# Side-chain replacements in a plastocyanin minibinder

The target is plastocyanin from Sulfitobacter.

Target sequence: MPTTFHKAAATFATVTLATSGSAVLAQTHDVMVLDQAFFPAVIYVDAGDTITFTNSSESSRTITAADKSWESEALSQGSSFSYVVDRSSSLVFTSSAGQGDGPYEGTISFDEPPLSE

Starting binder: NKKKKELLKILKIILQIIKPLKSLEMLKKLKEQYPPGEEEQRKIFNVLKSLENEKEFNEVLDELVKSMGLENDPEIQKMKKKVKKAAKEFIKNQ

Predicted structure:
């Protein structure tokens, strides 16, 4: 098999199996953008996971990485934006200010989530 | 007034969580990402965990409002009605 797979097309599946050495398939994490906070405010992810932000607030909002490396379009109520995390991703993101609300922050963590009750 | 401001905030957060919610599995994953610890967060999740059953949800929500002494406040009643409507729509679509 080694000479056949130097072409790389079939190894896309093989590389997927090899990267499963972390034993985690890429996952999607939902984050709701509320009037004064993200829910959840801390998102526990692995590299390659997707975060999907849904604006449930009463204002149009833009979600921006603290280092400005990414930014959503303006999200009307009910609209969503997805971002794929990697190890170089900013750990902090903000929501733009809404009507009378200040901006607020959320955090990405690559650590294990704490045990919940 | 302080209790009223707190309860309106809690009710609005619950409403804003339920409206985009697609499934009970989504809610379970959100809970796993949101560590319990603050009293406000516990009140929110205590209500949300009853979301499988409309009667139970309405009872838990009514109990929260009553426990804060605000069951007769018209603004609280208006917001509670919005939350109950959103929960009913979610449960109906499951």
């Amino acid at each position: 098999m080694p000479t056949t797979f130097h072409k790389a097309a079939a190894t896309f599946a093989t590389v997927t199996l090899a990267t499963s050495g972390s034993a985690v398939l890429a996952q999607t994490h939902d984050v709701m953008v509320l009037d004064q906070a993200f829910f959840p405010a801390v998102i526990y992810v692995d590299a390659g996971d997707t975060i999907t932000f849904t604006n449930s607030s009463e204002s149009s909002r833009t979600i921006t990485a603290a280092d400005k490396s990414w930014e959503s379009e303006a999200l009307s109520q009910g609209s969503s934006f997805s971002y794929v995390v990697d190890r170089s991703s900013s750990l902090v993101f903000t929501s733009s200010a809404g009507q009378g609300d200040g901006p607020y922050e959320g955090t990405i963590s690559f650590d294990e989530p704490p045990l919940s009750e | 007034n302080k209790k009223k401001k707190e309860l309106l905030k809690i009710l609005k957060i619950i409403l804003q969580i339920i409206k985009p919610l697609k499934s009970l599995e989504m809610l379970k994953k959100l809970k796993e990402q949101y560590p319990p610890g603050e009293e406000e967060q516990r009140k929110i999740f205590n209500v949300l965990k009853s979301l499988e059953n409309e009667k139970e949800f309405n009872e838990v929500l009514d109990e929260l409002v009553k426990s804060m002494g605000l069951e007769n406040d018209p603004e609280i009643q208006k917001m509670k009605k919005k939350v109950k409507k959103a929960a009913k729509e979610f449960i109906k679509n499951q």

All structures here are computed, and every gain, loss or neutral effect is an estimate rather than a measurement.

## Design 1: Leu14, Glu16 and Ser33

The binder gets leucine in place of Ile14, glutamate in place of Gln16 and serine in place of Gln33. In helix 1, Ile14 makes no steady contact, while Gln16 hydrogen-bonds to target Asp35 and Ser56. Loop residue Gln33 bonds to target His29 and Tyr44.

The design scores below the parent sequence, with no reliable pose. Glutamate may be repelled by target Asp35, though the replacements cannot be separated.

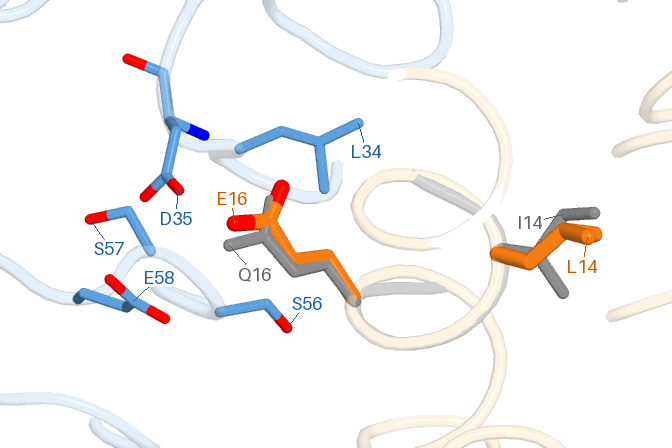
Glu16 and Leu14 overlaid on the parent pose near target Asp35 and Ser56, with old side chains gray, new ones orange and target residues blue. Only one of the repeated predictions is pictured each time, with dashes for its possible hydrogen bonds; only those that persist from model to model count as bonds in the text.

## Design 2: Ile21 and Leu34

The binder's loops take isoleucine in place of Leu21, which grazes target Met32, and leucine in place of Tyr34, which rests on target Phe39 and Pro40.

Predicted binding is about unchanged. The pose shifts and Leu34 meets target Pro113, so new contacts may offset those lost.

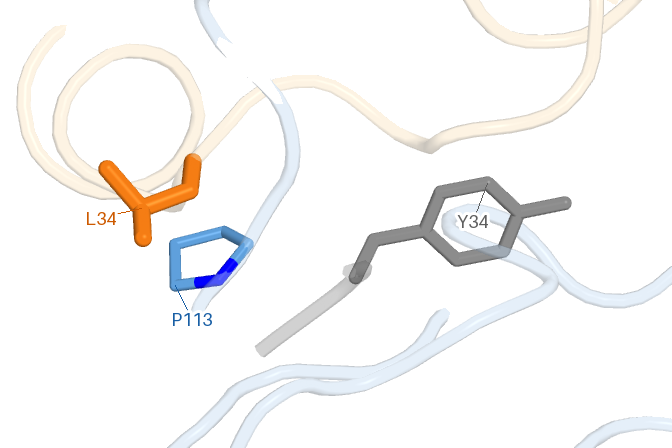
Leu34 beside target Pro113, with the old binder overlaid on the new pose.

## Design 3: Arg17 and Phe35

Arginine goes in place of Ile17, which lies against target Met32 and Phe39, and phenylalanine in place of Pro35, a loop residue brushing target Pro114.

The calculation strongly disfavors the pair and finds no dependable pose. A charge on a hydrophobic patch is a plausible cause, but Phe35 may contribute.

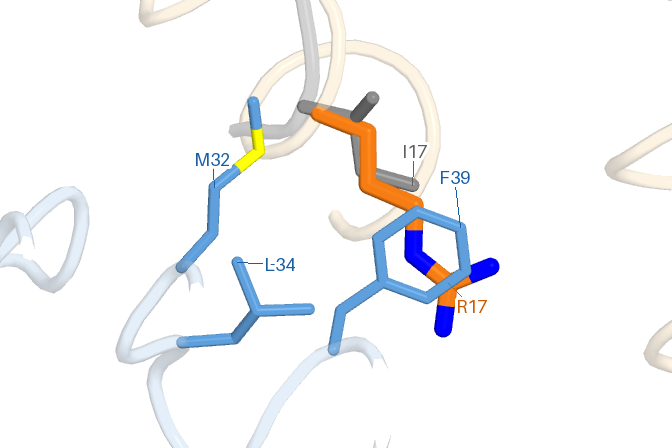
Arg17 overlaid on the parent pose near target Met32, Leu34 and Phe39.

## Design 4: Met16, Asp21 and Ile30

This design has methionine in place of Gln16, aspartate in place of Leu21 and isoleucine in place of Leu30. Gln16 bonds to target Asp35, Leu21 is peripheral, and loop residue Leu30 covers target Asp30, Met32 and Phe39.

It is a poorer predicted binder, and its placement is uncertain. Methionine cannot reproduce glutamine's side-chain hydrogen bonds, which may be part of the cost.

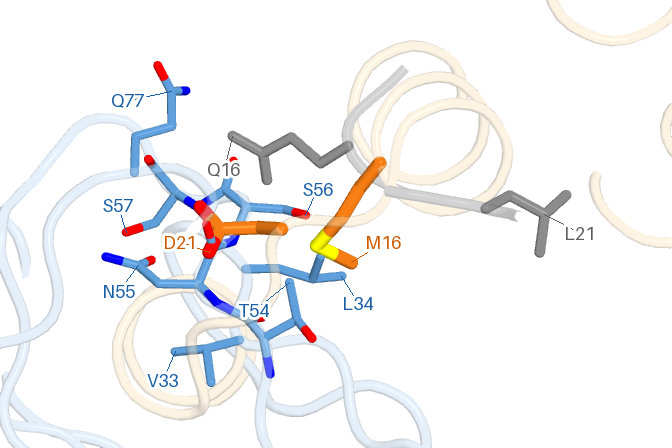
Met16 and Asp21 overlaid on the parent pose near target Leu34 and Ser56.

## Design 5: Glu33

Glutamate goes in place of Gln33, which contacts target His29, Pro40, Ile43 and Tyr44.

The design scores about level with the parent sequence. Glu33 keeps only target His29 and Pro40, suggesting that the other contacts matter little.

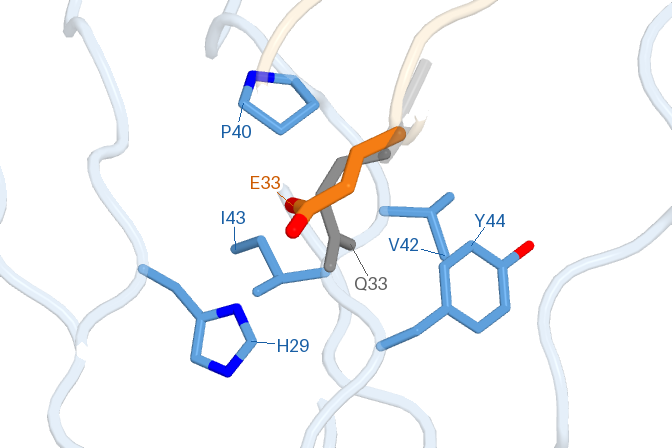
Glu33 with target His29, Pro40 and Tyr44.

## Design 6: Trp30

The binder takes tryptophan in place of Leu30, over target Asp30, Met32 and Phe39.

This is predicted to strengthen binding greatly, and the design becomes the parent sequence. In a shifted pose, Trp30 covers target Met32, Phe39 and Pro40 and hydrogen-bonds to the Asp30 backbone. The indole probably suits this spot by combining a broad nonpolar face with a hydrogen-bond donor.

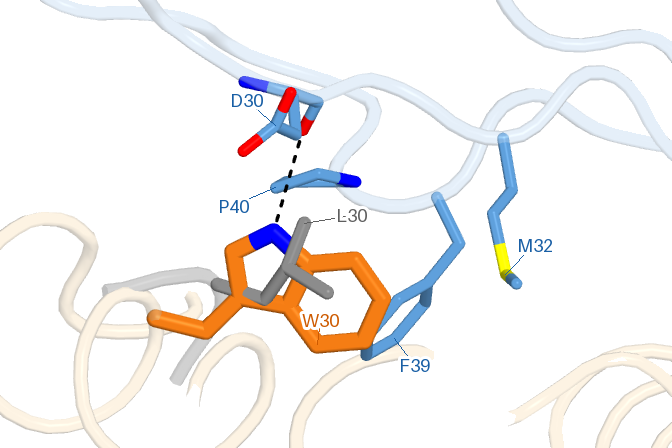
Trp30 with target Asp30, Met32, Phe39 and Pro40.

## Design 7: Asn29, Trp35 and Ala56

The replacements are asparagine in place of Lys29, tryptophan in place of Pro35 and alanine in place of Glu56. Lys29, in helix 2, forms a salt bridge with target Asp30, Pro35 now touches target Pro113 and Pro114, and Glu56, in helix 4, has no steady partner.

The calculation disfavors the combination. Trp35 reaches target Phe39 and Pro40, but binder Leu48 loses its contact there and the salt bridge disappears. Either loss could matter.

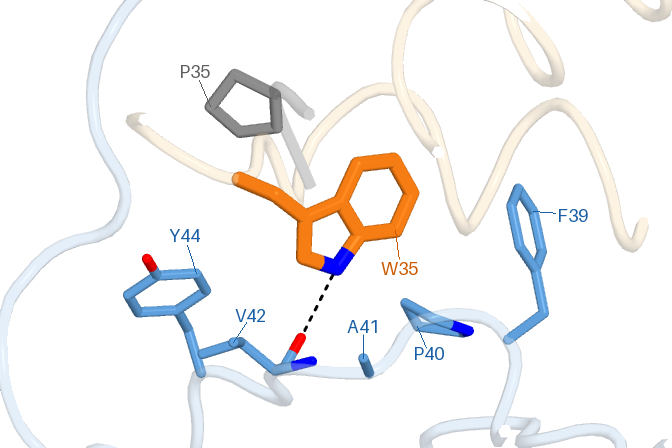
Trp35 near target Phe39 and Pro40, with the old binder overlaid on the new pose.

## Design 8: Lys16 and Leu30

Lysine goes in place of Gln16, the partner of target Asp35, and leucine in place of Trp30, which spans target Met32, Phe39 and Pro40.

The result scores far below the parent sequence and has no convincing pose. Giving up the tryptophan probably explains much of this, leaving lysine's share unclear.

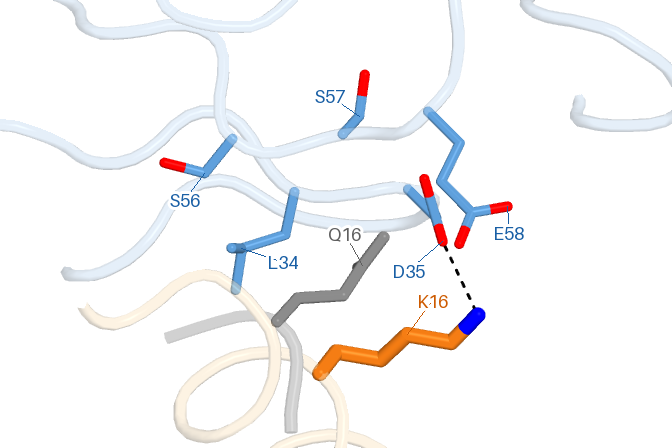
Lys16 near target Asp35 and Glu58.

## Design 9: Tyr45

Helix 3 receives tyrosine in place of Phe45, which leans on target Phe39.

The replacement is predicted to impair binding. Tyr45 holds no steady contact, and binder Tyr34 loses target His29 and Ile43. The added hydroxyl may disturb packing in this particular background.

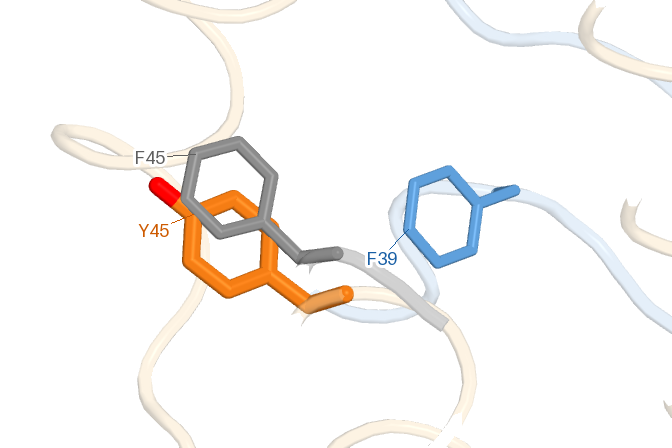
Tyr45 with target Phe39.

## Design 10: Ser29

Serine stands in place of Lys29, which pairs with target Asp30 and bonds to the backbone of target Thr28.

This design is a poorer predicted binder. Both interactions vanish, likely because serine is short and uncharged.

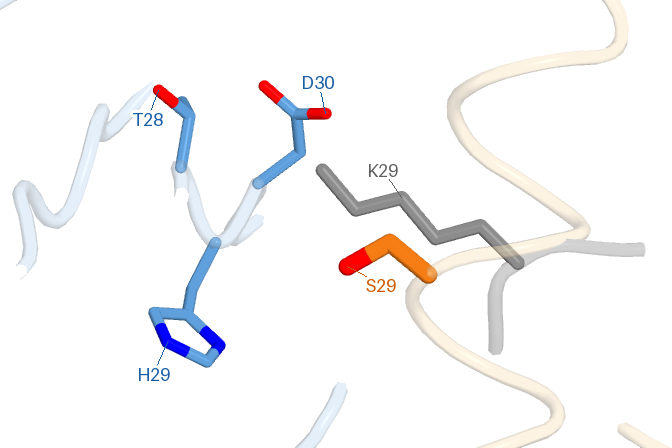
Ser29 with target Thr28, His29 and Asp30.

## Design 11: Asp41, Tyr45 and Asp72

The binder has aspartate in place of Gln41, tyrosine in place of Phe45 and aspartate in place of Asn72. Gln41, in helix 3, bonds to the target backbone at Phe38 and Ala41. Phe45 touches target Phe39, and loop residue Asn72 has no steady contact.

Predicted binding weakens sharply. Tyr45 still meets target Phe39, but Asp41 disengages, making the lost backbone bonds a likely contributor.

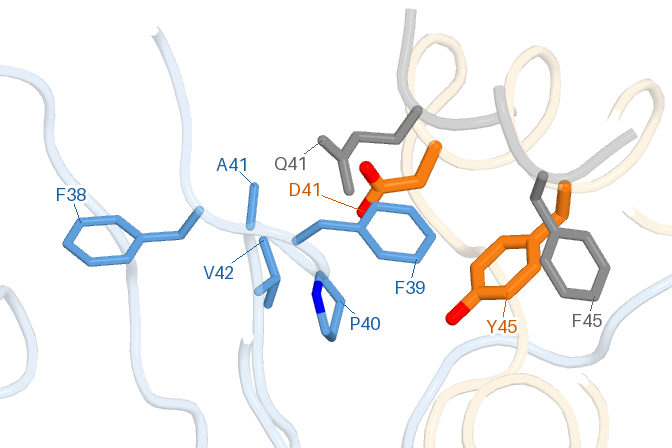
Asp41 and Tyr45 near target Phe38, Phe39 and Ala41.

## Design 12: Gly41

Glycine goes in place of Gln41, which lies against target Phe39 and Ala41 as well as bonding to the backbone there.

The design scores below the parent sequence. Gly41 keeps none of these contacts, suggesting that the side chain is an anchor, although glycine may also loosen the helix.

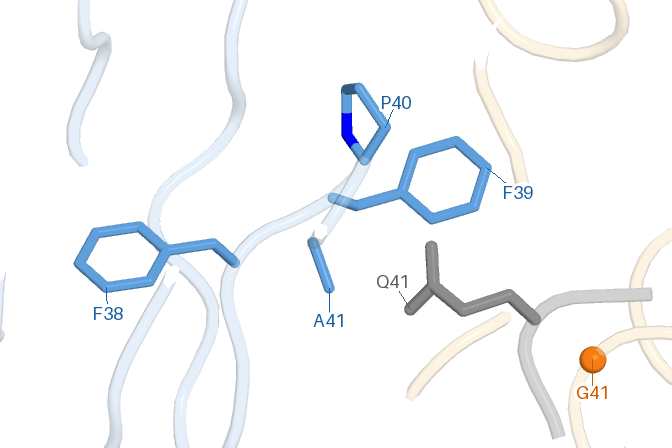
Gly41 with target Phe38 through Ala41.

## Design 13: Ala20, Phe34 and Tyr45

This design combines alanine in place of Pro20, phenylalanine in place of Tyr34 and tyrosine in place of Phe45. Pro20 skims target Met32 and Ser56, Tyr34 contacts target His29, Pro40 and Ile43, and Phe45 meets target Phe39.

The calculation favors it, and all three replacements enter the parent sequence. Ala20 settles on target Met32 and Phe34 on target Phe39 and Pro40, while Tyr45 only grazes that phenylalanine. Alanine may also suit helix 1 better than proline. Since Tyr45 alone is disfavored, the gain probably depends on one or both of its companions.

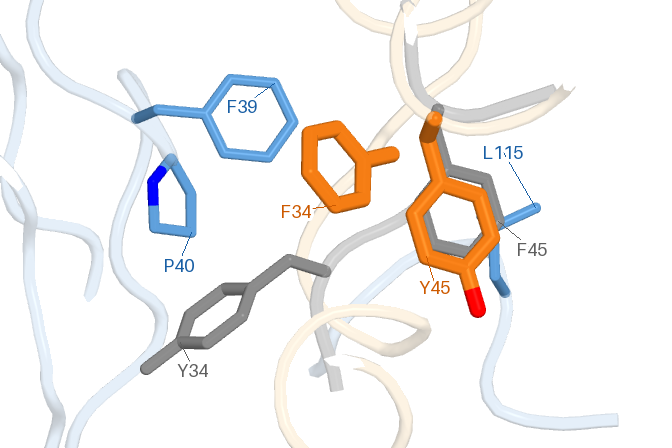
Phe34 and Tyr45 near target Phe39 and Pro40, with the old binder overlaid on the new pose.

## Design 14: Arg16, Trp17 and Met41

Arginine goes in place of Gln16, tryptophan in place of Ile17 and methionine in place of Gln41. Both glutamines bond to target backbone, and Ile17 sits among target Met32, Leu34 and Phe39.

This is a far poorer predicted binder, without a trustworthy pose. Lost hydrogen bonds and crowding by tryptophan are both plausible causes.

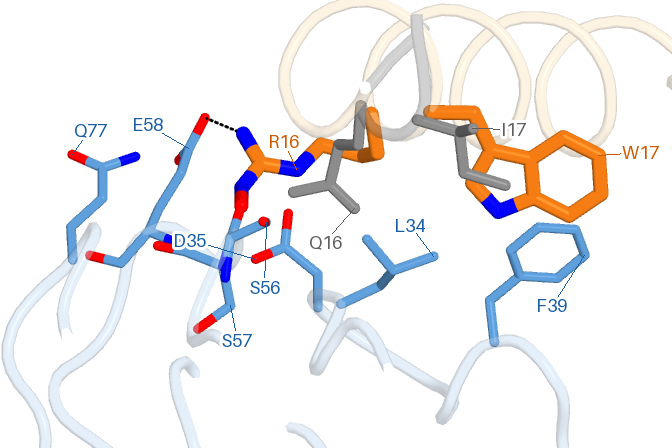
Arg16 and Trp17 near target Leu34, Asp35 and Phe39.

## Design 15: Gln26 and Ala50

Helix 2 takes glutamine in place of Met26, which touches target Asp30, and helix 3 takes alanine in place of Ser50, which has no steady target contact.

The pair is predicted to improve binding and is carried forward. Gln26 only brushes target Asp30 and Met32, and Ala50 stays uninvolved, so the contacts do not explain the gain.

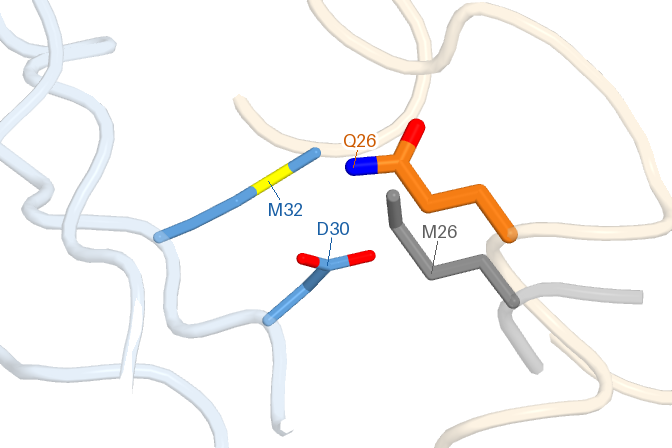
Gln26 with target Asp30 and Met32.

## Design 16: His16

Histidine goes in place of Gln16, which touches target Leu34 and bonds to both the backbone and side chain of target Asp35.

The calculation disfavors it. His16 makes only glancing contacts, so its ring apparently cannot match the geometry of the flexible amide.

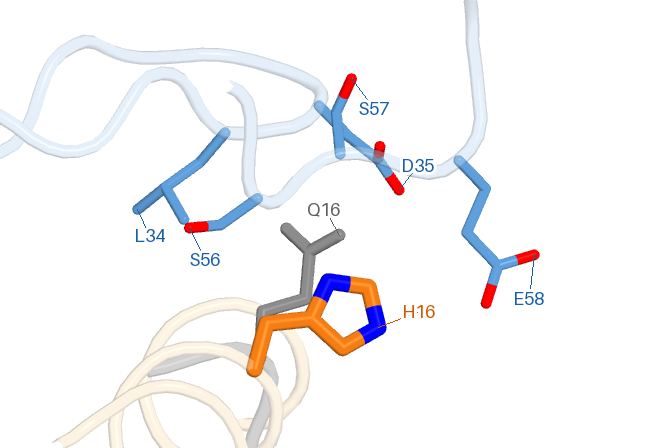
His16 with target Leu34, Asp35, Ser56 and Glu58.

## Design 17: Lys16 and Asp41

The binder gets lysine in place of Gln16, which bonds to target Asp35, and aspartate in place of Gln41, which bonds to target Phe38 and Ala41.

It scores far below the parent sequence. The pose shifts, Lys16 turns to target Gln36, and Asp41 hardly reaches the target. The new contacts seem a poor exchange for the two amides.

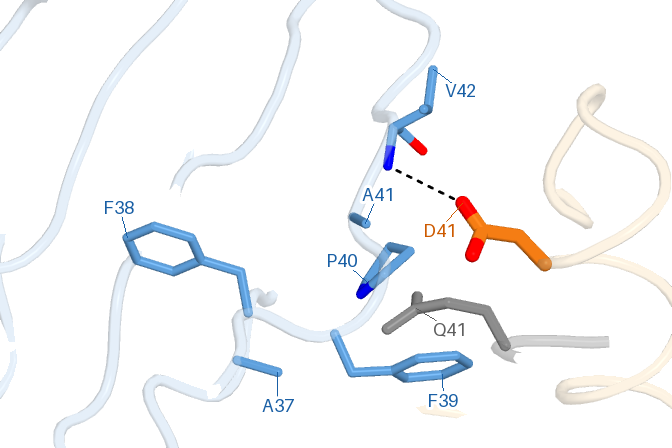
Asp41 near target Phe39, Ala41 and Val42.

## Design 18: Asp41

The only replacement is aspartate in place of Gln41, which contacts the target loop from Phe38 to Ala41.

This is predicted to weaken binding greatly. Asp41 keeps target Phe39 and the Ala41 bond but loses the bond to Phe38. Aspartate is shorter and has no side-chain donor, and its charge probably sits badly beside backbone carbonyls and nonpolar groups.

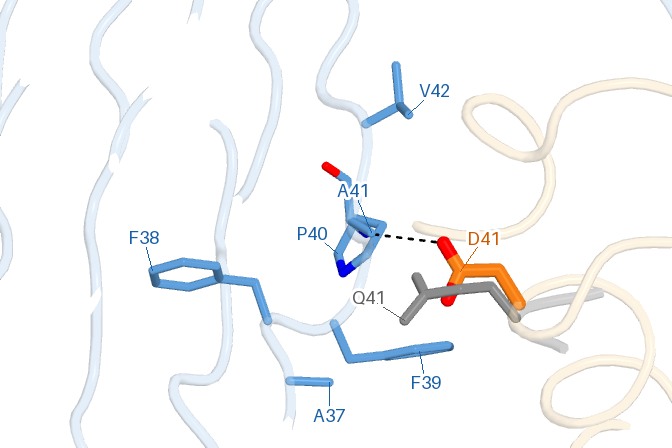
Asp41 with target Ala37 through Val42.

## Design 19: Asp32

Aspartate goes in place of Glu32, a binder loop residue just within reach of target Leu115.

The predicted effect is roughly neutral. Asp32 lightly touches target Pro113, consistent with a tolerant edge position, and the parent sequence stays.

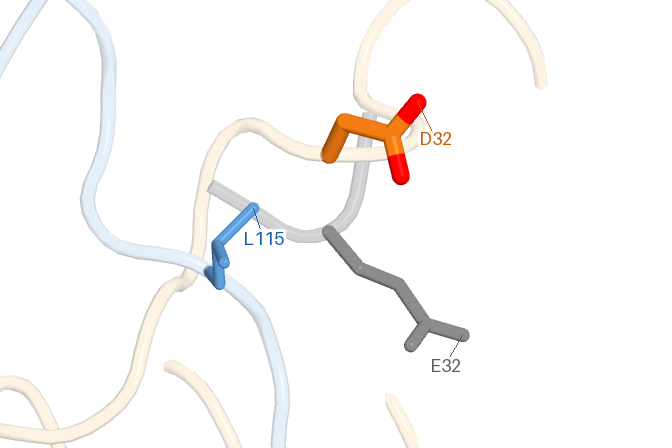
Asp32 with target Leu115.

## What the predictions favor

Design 15 is the best overall and a far better predicted binder than the start. It carries Ala20, Gln26, Trp30, Phe34, Tyr45 and Ala50, and its interface is confidently modelled.

Final sequence: NKKKKELLKILKIILQIIKALKSLEQLKKWKEQFPPGEEEQRKIYNVLKALENEKEFNEVLDELVKSMGLENDPEIQKMKKKVKKAAKEFIKNQ

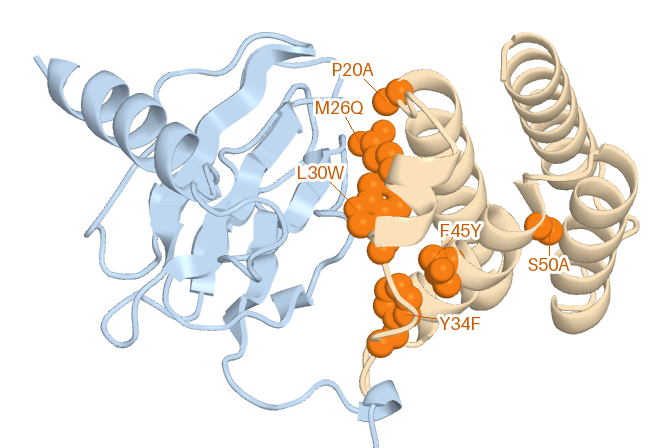
The final complex, with the target pale blue, the binder pale orange and side chains that differ from the start as orange spheres.

The predictions favor nonpolar cover over target Met32, Leu34, Phe39 and Pro40. Binder Trp30 is the clearest single gain, and in the final model Ile17, Phe34, Ile44, Tyr45 and Leu48 join it around target Phe39. The other retained replacements are supported only as groups.

Around that patch, the calculation prefers long polar side chains on the binder: glutamine at 16 for target Asp35, glutamine at 41 for the backbone of target Phe38 and Ala41, and lysine at 29 for target Asp30. Binder positions 32 and 33 tolerate the conservative changes tried alone.

For predicted binding, avoid glycine and especially aspartate at binder position 41, and avoid shortening Lys29. Every design replacing Gln16 is disfavored, even with a positive charge near the acidic target residues. Charge or bulk at 17 also looks risky, though neither is tested alone.